Side-chain recognition between a minibinder and a protoporphyrinogen oxidase

A helical phenylalanine lies at the heart of this site on the menaquinone-dependent protoporphyrinogen oxidase of Clostridium gasigenes. Nonpolar helical residues surround it, and loops bearing lysines and an asparagine border them.

Target sequence: MKITIVYGTNYGTSEKVANILKDKLKGQVTLVNIKTSPNVDLSKIDKLIIGGSIKIGQIPKELKRWINNNLSEIIAKKPYLYMCAGEEDEEKLKAIWEMNYPKKILESAVCKTFVGGEMDITKLNFFMKTLLKIVKGKLESSSNLKDDSIENLSNLINSK

Starting binder, 85 residues: SNLSPKEAAALLQKYKDLFSEAVDKGDLKKQIKFDEKAIAVMDEIFADYSDEEIDFILGEVDLNREAREDMYYALDVLRKKKAAQ

Folding the sequences together gives this model.
């Protein structure tokens, strides 16, 4: 079973989730950071997972570009999708999915899994640290990764 | 370009410091002003300088290449906050 996880990450959360999934998945798992490896060969992959971290309502530009440039091939693979975000409101999360993924991808996907979010303030530049203080009134690291959602996603991928 | 990498770094650091002072004083108008000025320097750096020079400048002011996008995001949030006053 050849499994590829293509992820786009801003501060490392989507990468962290990709590594957690790799440890739980049965088969040969390849991790692809789309920012550094934009050419992904989908022809020999049995299962495709796509993960994006949300910043300003958007997945990384490189991930969005890759999806749009490879639309037909990705649709044919029926990908498993996960999203890292600080948002908890189901209607807002639905809007974020729809803003970031072509409708045909969302329709072909096996699942769309919200896995929570994480903020490590040591990875923020000065302007983002300052903005976080303005918006949230404090500068604190946080982790709200949804272990049950990640486990459920891994079980779904491992099922035949 | 009109500025050496060291001069560009110094100018960027100046606007970073002025932005910080504006935040400390709660001066939203100056926060917007100095975010705009920092963006202008960043746009020039990415347009006119080599990758090695960009990395030197950003390292001098403790920023990464993604900071330019973050400066634009901060500007949008600050402008919306000011418009709500």
């Amino acid at each position: 079973m050849k499994i590829t996880i293509v992820y786009g990450t801003n501060y490392g959360t989507s990468e962290k989730v990709a590594n957690i999934l790799k440890d739980k998945l049965k088969g040969q798992v390849t991790l692809v950071n789309i920012k550094t490896s934009p050419n992904v060969d989908l022809s020999k992959i049995d299962k495709l997972i796509i993960g994006g971290s949300i910043k300003i309502g958007q997945i990384p530009k490189e991930l969005k570009r890759w999806i749009n440039n490879n639309l037909s091939e990705i649709i044919a693979k029926k990908p498993y999708l996960y999203m890292c975000a600080g948002e908890e409101d189901e209607e807002k999360l639905k809007a974020i999915w729809e803003m970031n993924y072509p409708k045909k991808i969302l329709e072909s996907a096996v699942c769309k899994t919200f896995v929570g979010g994480e903020m490590d303030i040591t990875k923020l530049n000065f302007f983002m640290k300052t903005l976080l203080k303005i918006v949230k009134g404090k500068l604190e690291s946080s982790s709200n990764l949804k272990d049950d959602s990640i486990e459920n996603l891994s079980n779904l991928i491992n099922s035949k | 370009s009109n500025l050496s990498p060291k001069e560009a770094a110094a100018l960027l650091q100046k606007y970073k410091d002025l932005f910080s002072e504006a935040v400390d004083k709660g001066d939203l108008k100056k926060q917007i002003k100095f975010d705009e000025k920092a963006i202008a320097v960043m746009d020039e750096i990415f347009a006119d300088y080599s990758d090695e020079e960009i990395d030197f400048i950003l390292g001098e002011v403790d920023l990464n290449r993604e900071a330019r996008e973050d400066m634009y995001y901060a500007l949008d949030v600050l402008r919306k906050k000011k418009a709500a006053q």

That phenylalanine, target F127, meets binder F19, D35 and M71, from helices 1, 2 and 4. Binder helix 1 also covers target F126 and T130, while helix 4 runs past target L131 and I134 and forms salt bridges with target K35 and K55. All structures and changes in binding described here come from prediction, not measurement.

Round 1. According to the prediction, the A74M variant binds the target better than the starting design. The alanine, on helix 4, only grazes target L131, whereas methionine lies against target T130, L131 and I134. The longer nonpolar chain probably fills space that alanine leaves empty. Some contacts elsewhere lapse, but binder L63 reaches target F127 and binder N64 hydrogen-bonds to target N125. A74M is carried forward.

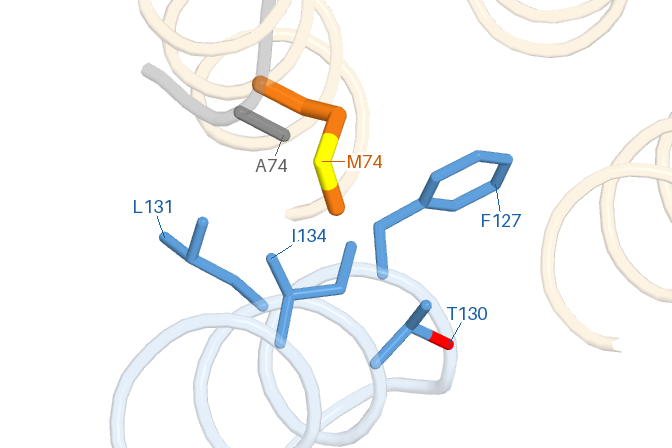
A74M beside target F127, T130, L131 and I134, with the old side chain gray, the new one orange and target residues blue. Throughout, dashed lines are the polar contacts of just the one model drawn; a bond that most other predictions lack is treated as absent in the text.

Round 2. S20F likely disfavors complex formation, and strongly. The helix 1 serine rests against target F126, but with phenylalanine the binder cannot be placed reliably. The gap may be too narrow for a ring, and serine stays.

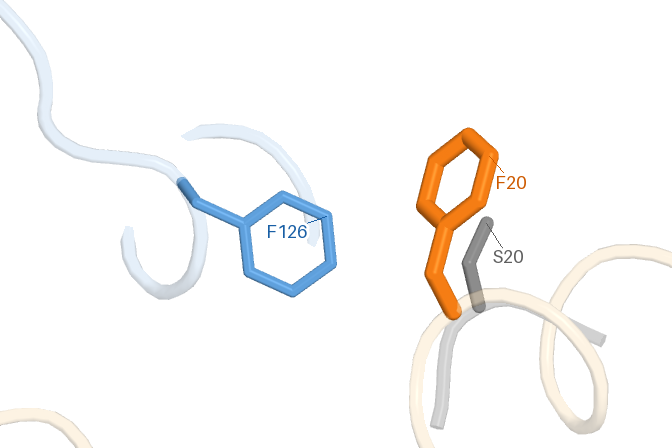
S20F beside target F126.

Round 3. The predicted interaction between the target and the E66M/Y73L variant suffers. On helix 4, position 66 gives up a faint contact with target N125, and position 73 keeps target I56 while exchanging L131 for K55. The binder shifts, bringing its D35 and I39 to target K129 and taking its F19 off target F126, F127 and T130. That lost packing may explain the decline, though neither substitution can be blamed alone. Both are dropped.

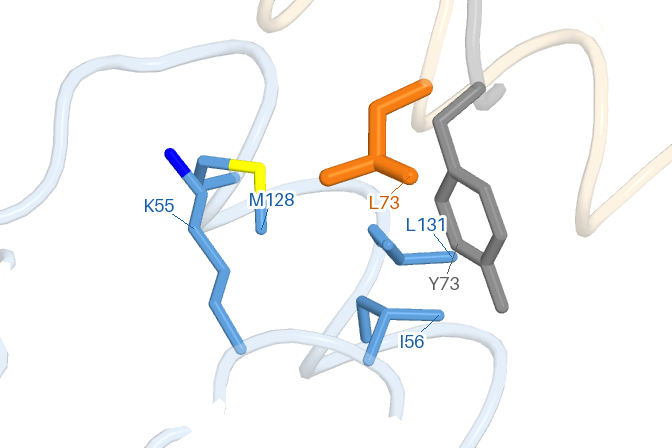
Y73L with target K55, I56, M128 and L131.

Round 4. Against the target, the Y73D form is expected to perform better than the best design so far. Tyrosine's packing against target I56 and L131 gives way to a salt bridge with target K55, already the partner of binder D70. Pairing with this charge seems worth more than the ring's contacts. Binder D70 also gains a hydrogen bond to target Y11, and binder V77 reaches target V135. Y73D joins A74M.

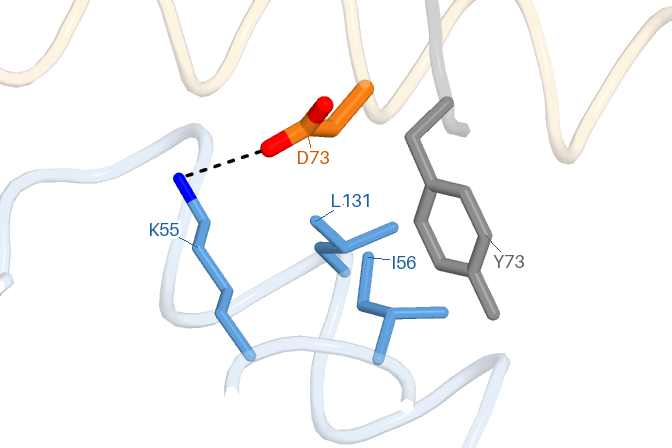
Y73D with target K55, I56 and L131.

Round 5. Computed binding after N64D is far worse than that of the best design so far. This loop asparagine hydrogen-bonds to target N125, whereas aspartate finds no lasting partner and the binder sits differently. An amide can donate a hydrogen bond and a carboxylate cannot, which may be the reason. N64 is retained.

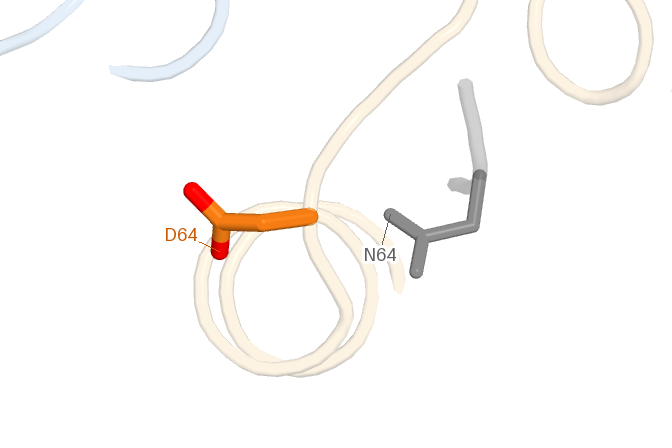
N64D, with the old binder laid onto the variant's pose.

Round 6. With E66D and D73I in place, the modelled binder appears to fall far short of the best design so far. Beforehand, binder E66 skims target N10, Y11 and N125, and binder D73 pairs with target K55. Afterward, no dependable arrangement emerges. Removing the salt bridge is a plausible cause, but the shorter chain at 66 may contribute. Neither is kept.

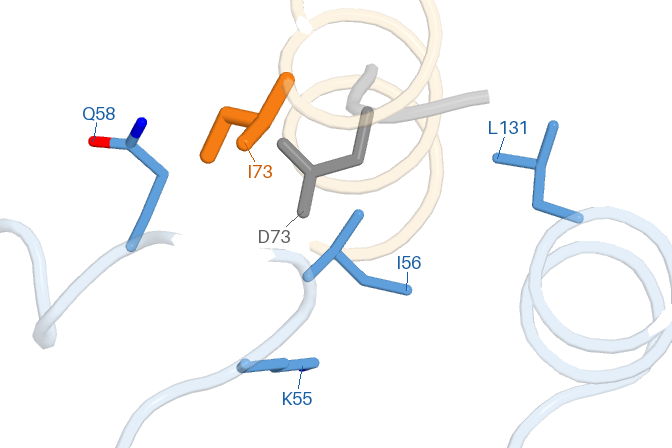
D73I with target K55, I56, Q58 and L131.

Round 7. According to the prediction, the L3E/S20A variant binds about as well as the best design so far. Binder loop position 3 has no persistent contact in either form, and alanine at 20 meets target F126 as serine does. Together with round 2, this suggests that small size matters more there than the hydroxyl. The pair is not adopted.

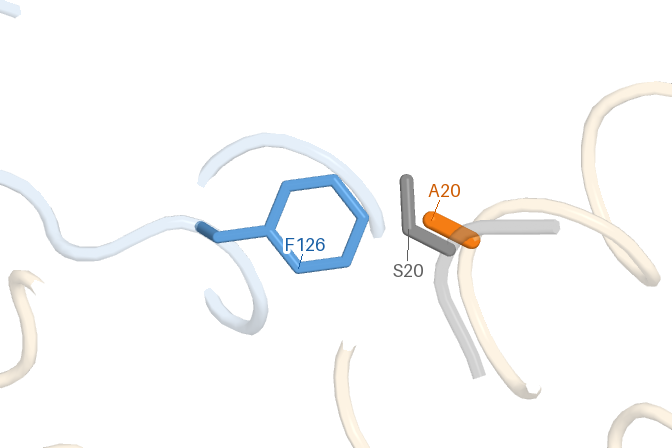
S20A beside target F126.

Round 8. Combining N64D with M74L likely disfavors complex formation by a wide margin. The hydrogen bond from position 64 to target N125 disappears and the binder docks differently, with L74 against target I56, M128, L131 and L132. Because N64D alone does similar damage, the result says little about leucine. Both are set aside.

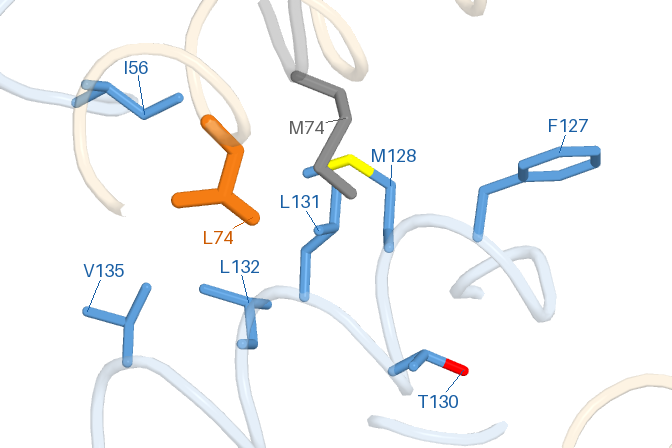
M74L with target I56, F127, M128, T130, L131, L132 and V135.

Round 9. The predicted interaction between the target and the F19I variant is essentially unaffected. Isoleucine on helix 1 keeps target F126 and F127, but both it and binder V23 lose target T130. Binder K16, A38 and M74 close in on target F127, perhaps compensating. F19 remains.

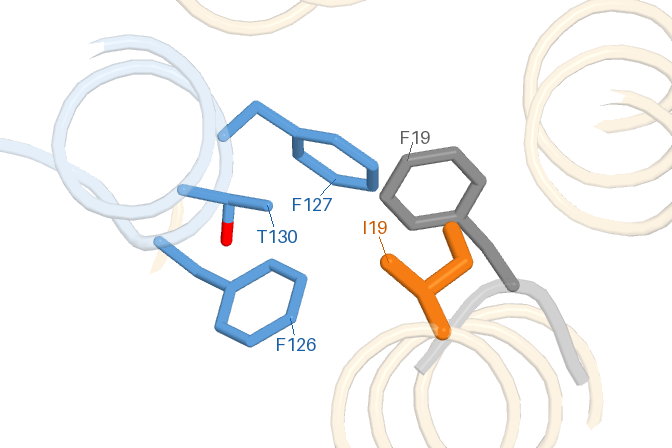
F19I with target F126, F127 and T130.

Round 10. Against the target, the A67R form is predicted to perform far worse than the best design so far. The helix 4 alanine tucks against target N125, and the arginine variant has no trustworthy placement. A long, charged chain probably cannot fit where the proteins approach so closely. Alanine stays.

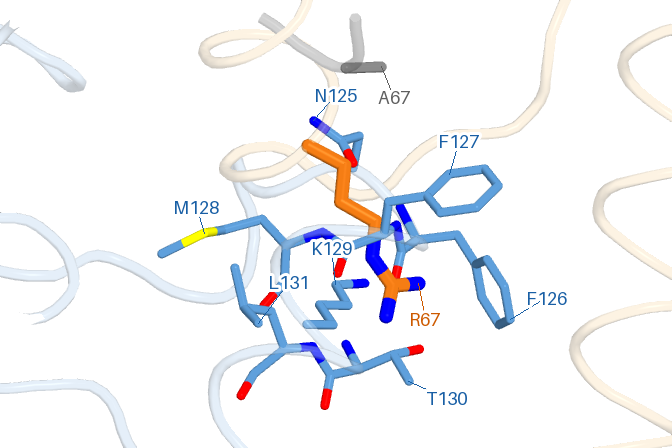
A67R laid onto the earlier design's pose, with target N125 through L131.

Round 11. Modelled binding after D70T is much worse than that of the best design so far. From helix 4, aspartate hydrogen-bonds to target Y11 and N125 and pairs with target K55. Threonine merely leans on target F127 and M128, and binder A67 and V77 lose target N125 and V135, respectively. Loss of the polar network is the likely cost, and D70 is retained.

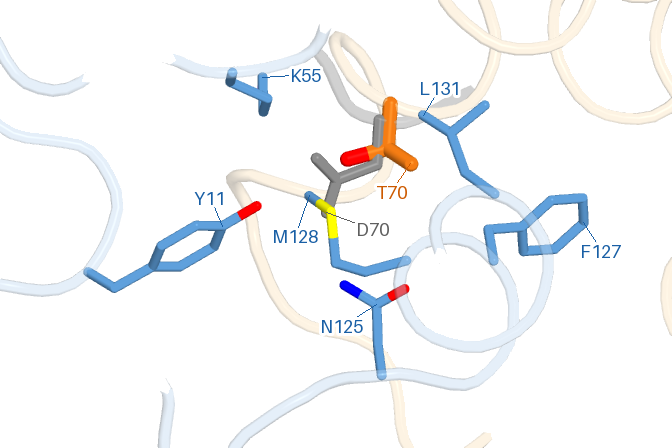
D70T with target Y11, K55, N125, F127, M128 and L131.

Round 12. With D70E and M74L in place, the binder is predicted to trail the best design so far by a large margin. Glutamate keeps all of aspartate's partners, while leucine trades target I134 for F127. Among other rearrangements, binder N64 loses its hydrogen bond to target N125. The longer acid may displace its neighbors, but the contacts do not clearly explain so large a drop or separate the substitutions. Neither is kept.

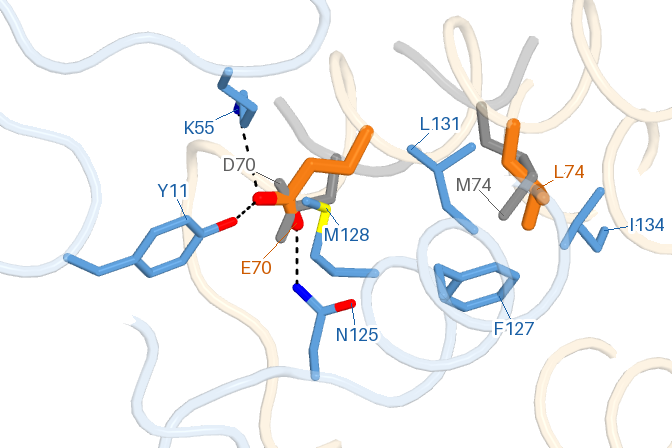
D70E and M74L with target Y11, K55, N125, F127, M128, L131 and I134.

Round 13. According to the prediction, the A38T variant binds far worse than the best design so far. The helix 2 alanine only brushes target F127, yet threonine leaves the binding geometry uncertain. So light a contact explains little, although a branched chain might crowd the ring or disturb the binder's own helices. A38 stays.

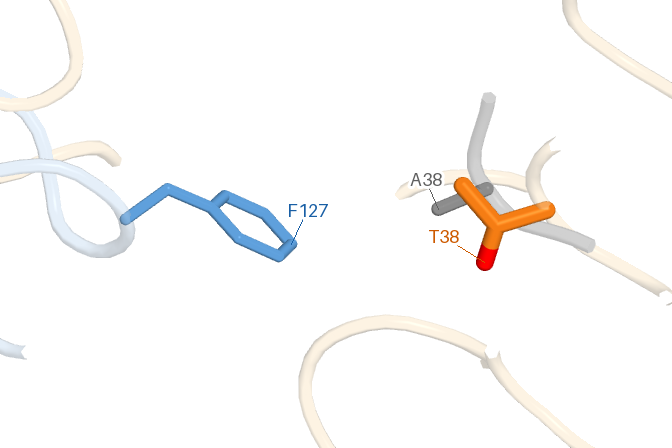
A38T laid onto the earlier design's pose, beside target F127.

Round 14. F19Y likely disfavors complex formation. Tyrosine holds target F126 and F127 but loses T130, while binder E66 gains target Y11. Isoleucine also loses target T130 without a penalty, so the cause may instead be a hydroxyl in nonpolar surroundings. Phenylalanine is retained.

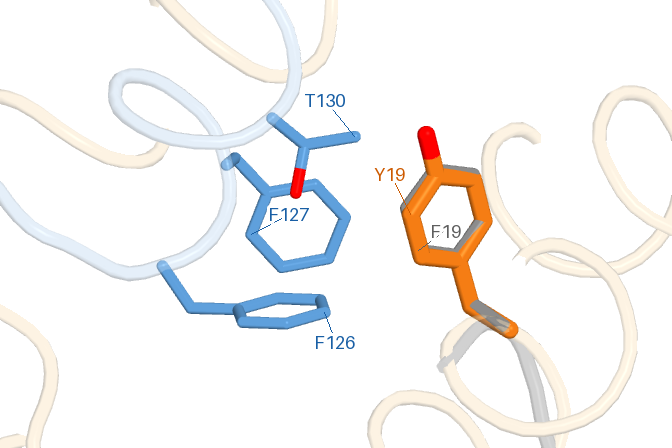
F19Y with target F126, F127 and T130.

Round 15. The predicted interaction between the target and the E66Q/M74L variant benefits. Glutamine settles against target Y11, which glutamate only skims. Leucine keeps target T130 and L131 and adds F127, leaving target I134 to binder V77. Binder K16, V23 and N64 lose some packing, but N64 keeps its hydrogen bond. Neither substitution can take sole credit, though the result suggests that D70E is the main liability in round 12. Both are carried forward.

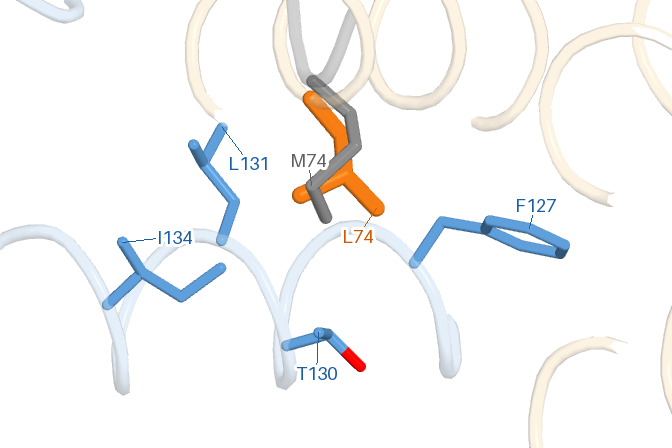
M74L with target F127, T130, L131 and I134.

Round 16. Against the target, the E60Q form is expected to perform far worse than the best design so far. The helix 3 glutamate has no regular partner on the target, yet the glutamine variant yields no convincing complex. The contacts offer no explanation, and E60 stays.

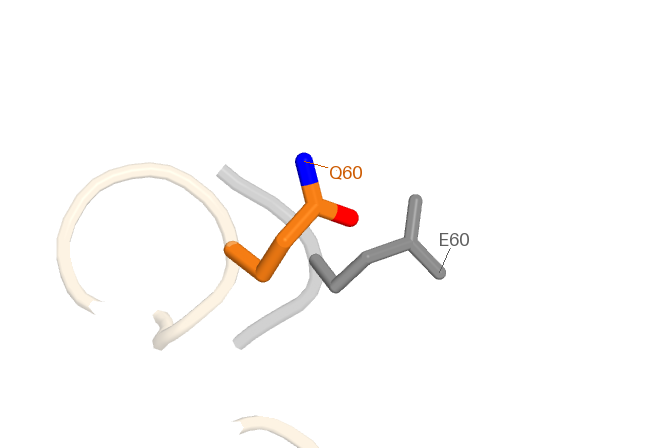
E60Q laid onto the earlier design's pose.

The best of the series is the round 15 design, which differs from the start by E66Q, Y73D and A74L and is predicted to bind far better.

Final binder: SNLSPKEAAALLQKYKDLFSEAVDKGDLKKQIKFDEKAIAVMDEIFADYSDEEIDFILGEVDLNRQAREDMYDLLDVLRKKKAAQ

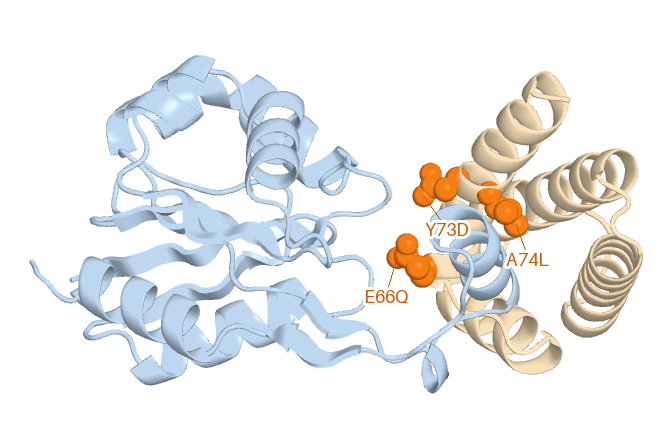
The whole final complex, with the target pale blue, the binder pale orange and the side chains from E66Q, Y73D and A74L as orange spheres.

The predictions favor a binder that covers the target's helical patch with nonpolar side chains. Phenylalanine or isoleucine at binder position 19 meets target F126 and F127, supported by binder L63 and M71 on F127. Methionine at 74, or leucine alongside Q66, joins binder V77 around target L131. Toward the target's loops, the predictions favor specific polar groups: an amide at binder position 64 for target N125, aspartate at 70 for target Y11, K55 and N125, and another aspartate at 73 for target K55. They also favor keeping binder positions 20, 38 and 67 small and, for reasons unknown, retaining E60. They argue against tyrosine at 19, aspartate at 64, threonine at 70 and probably a longer acid there as well.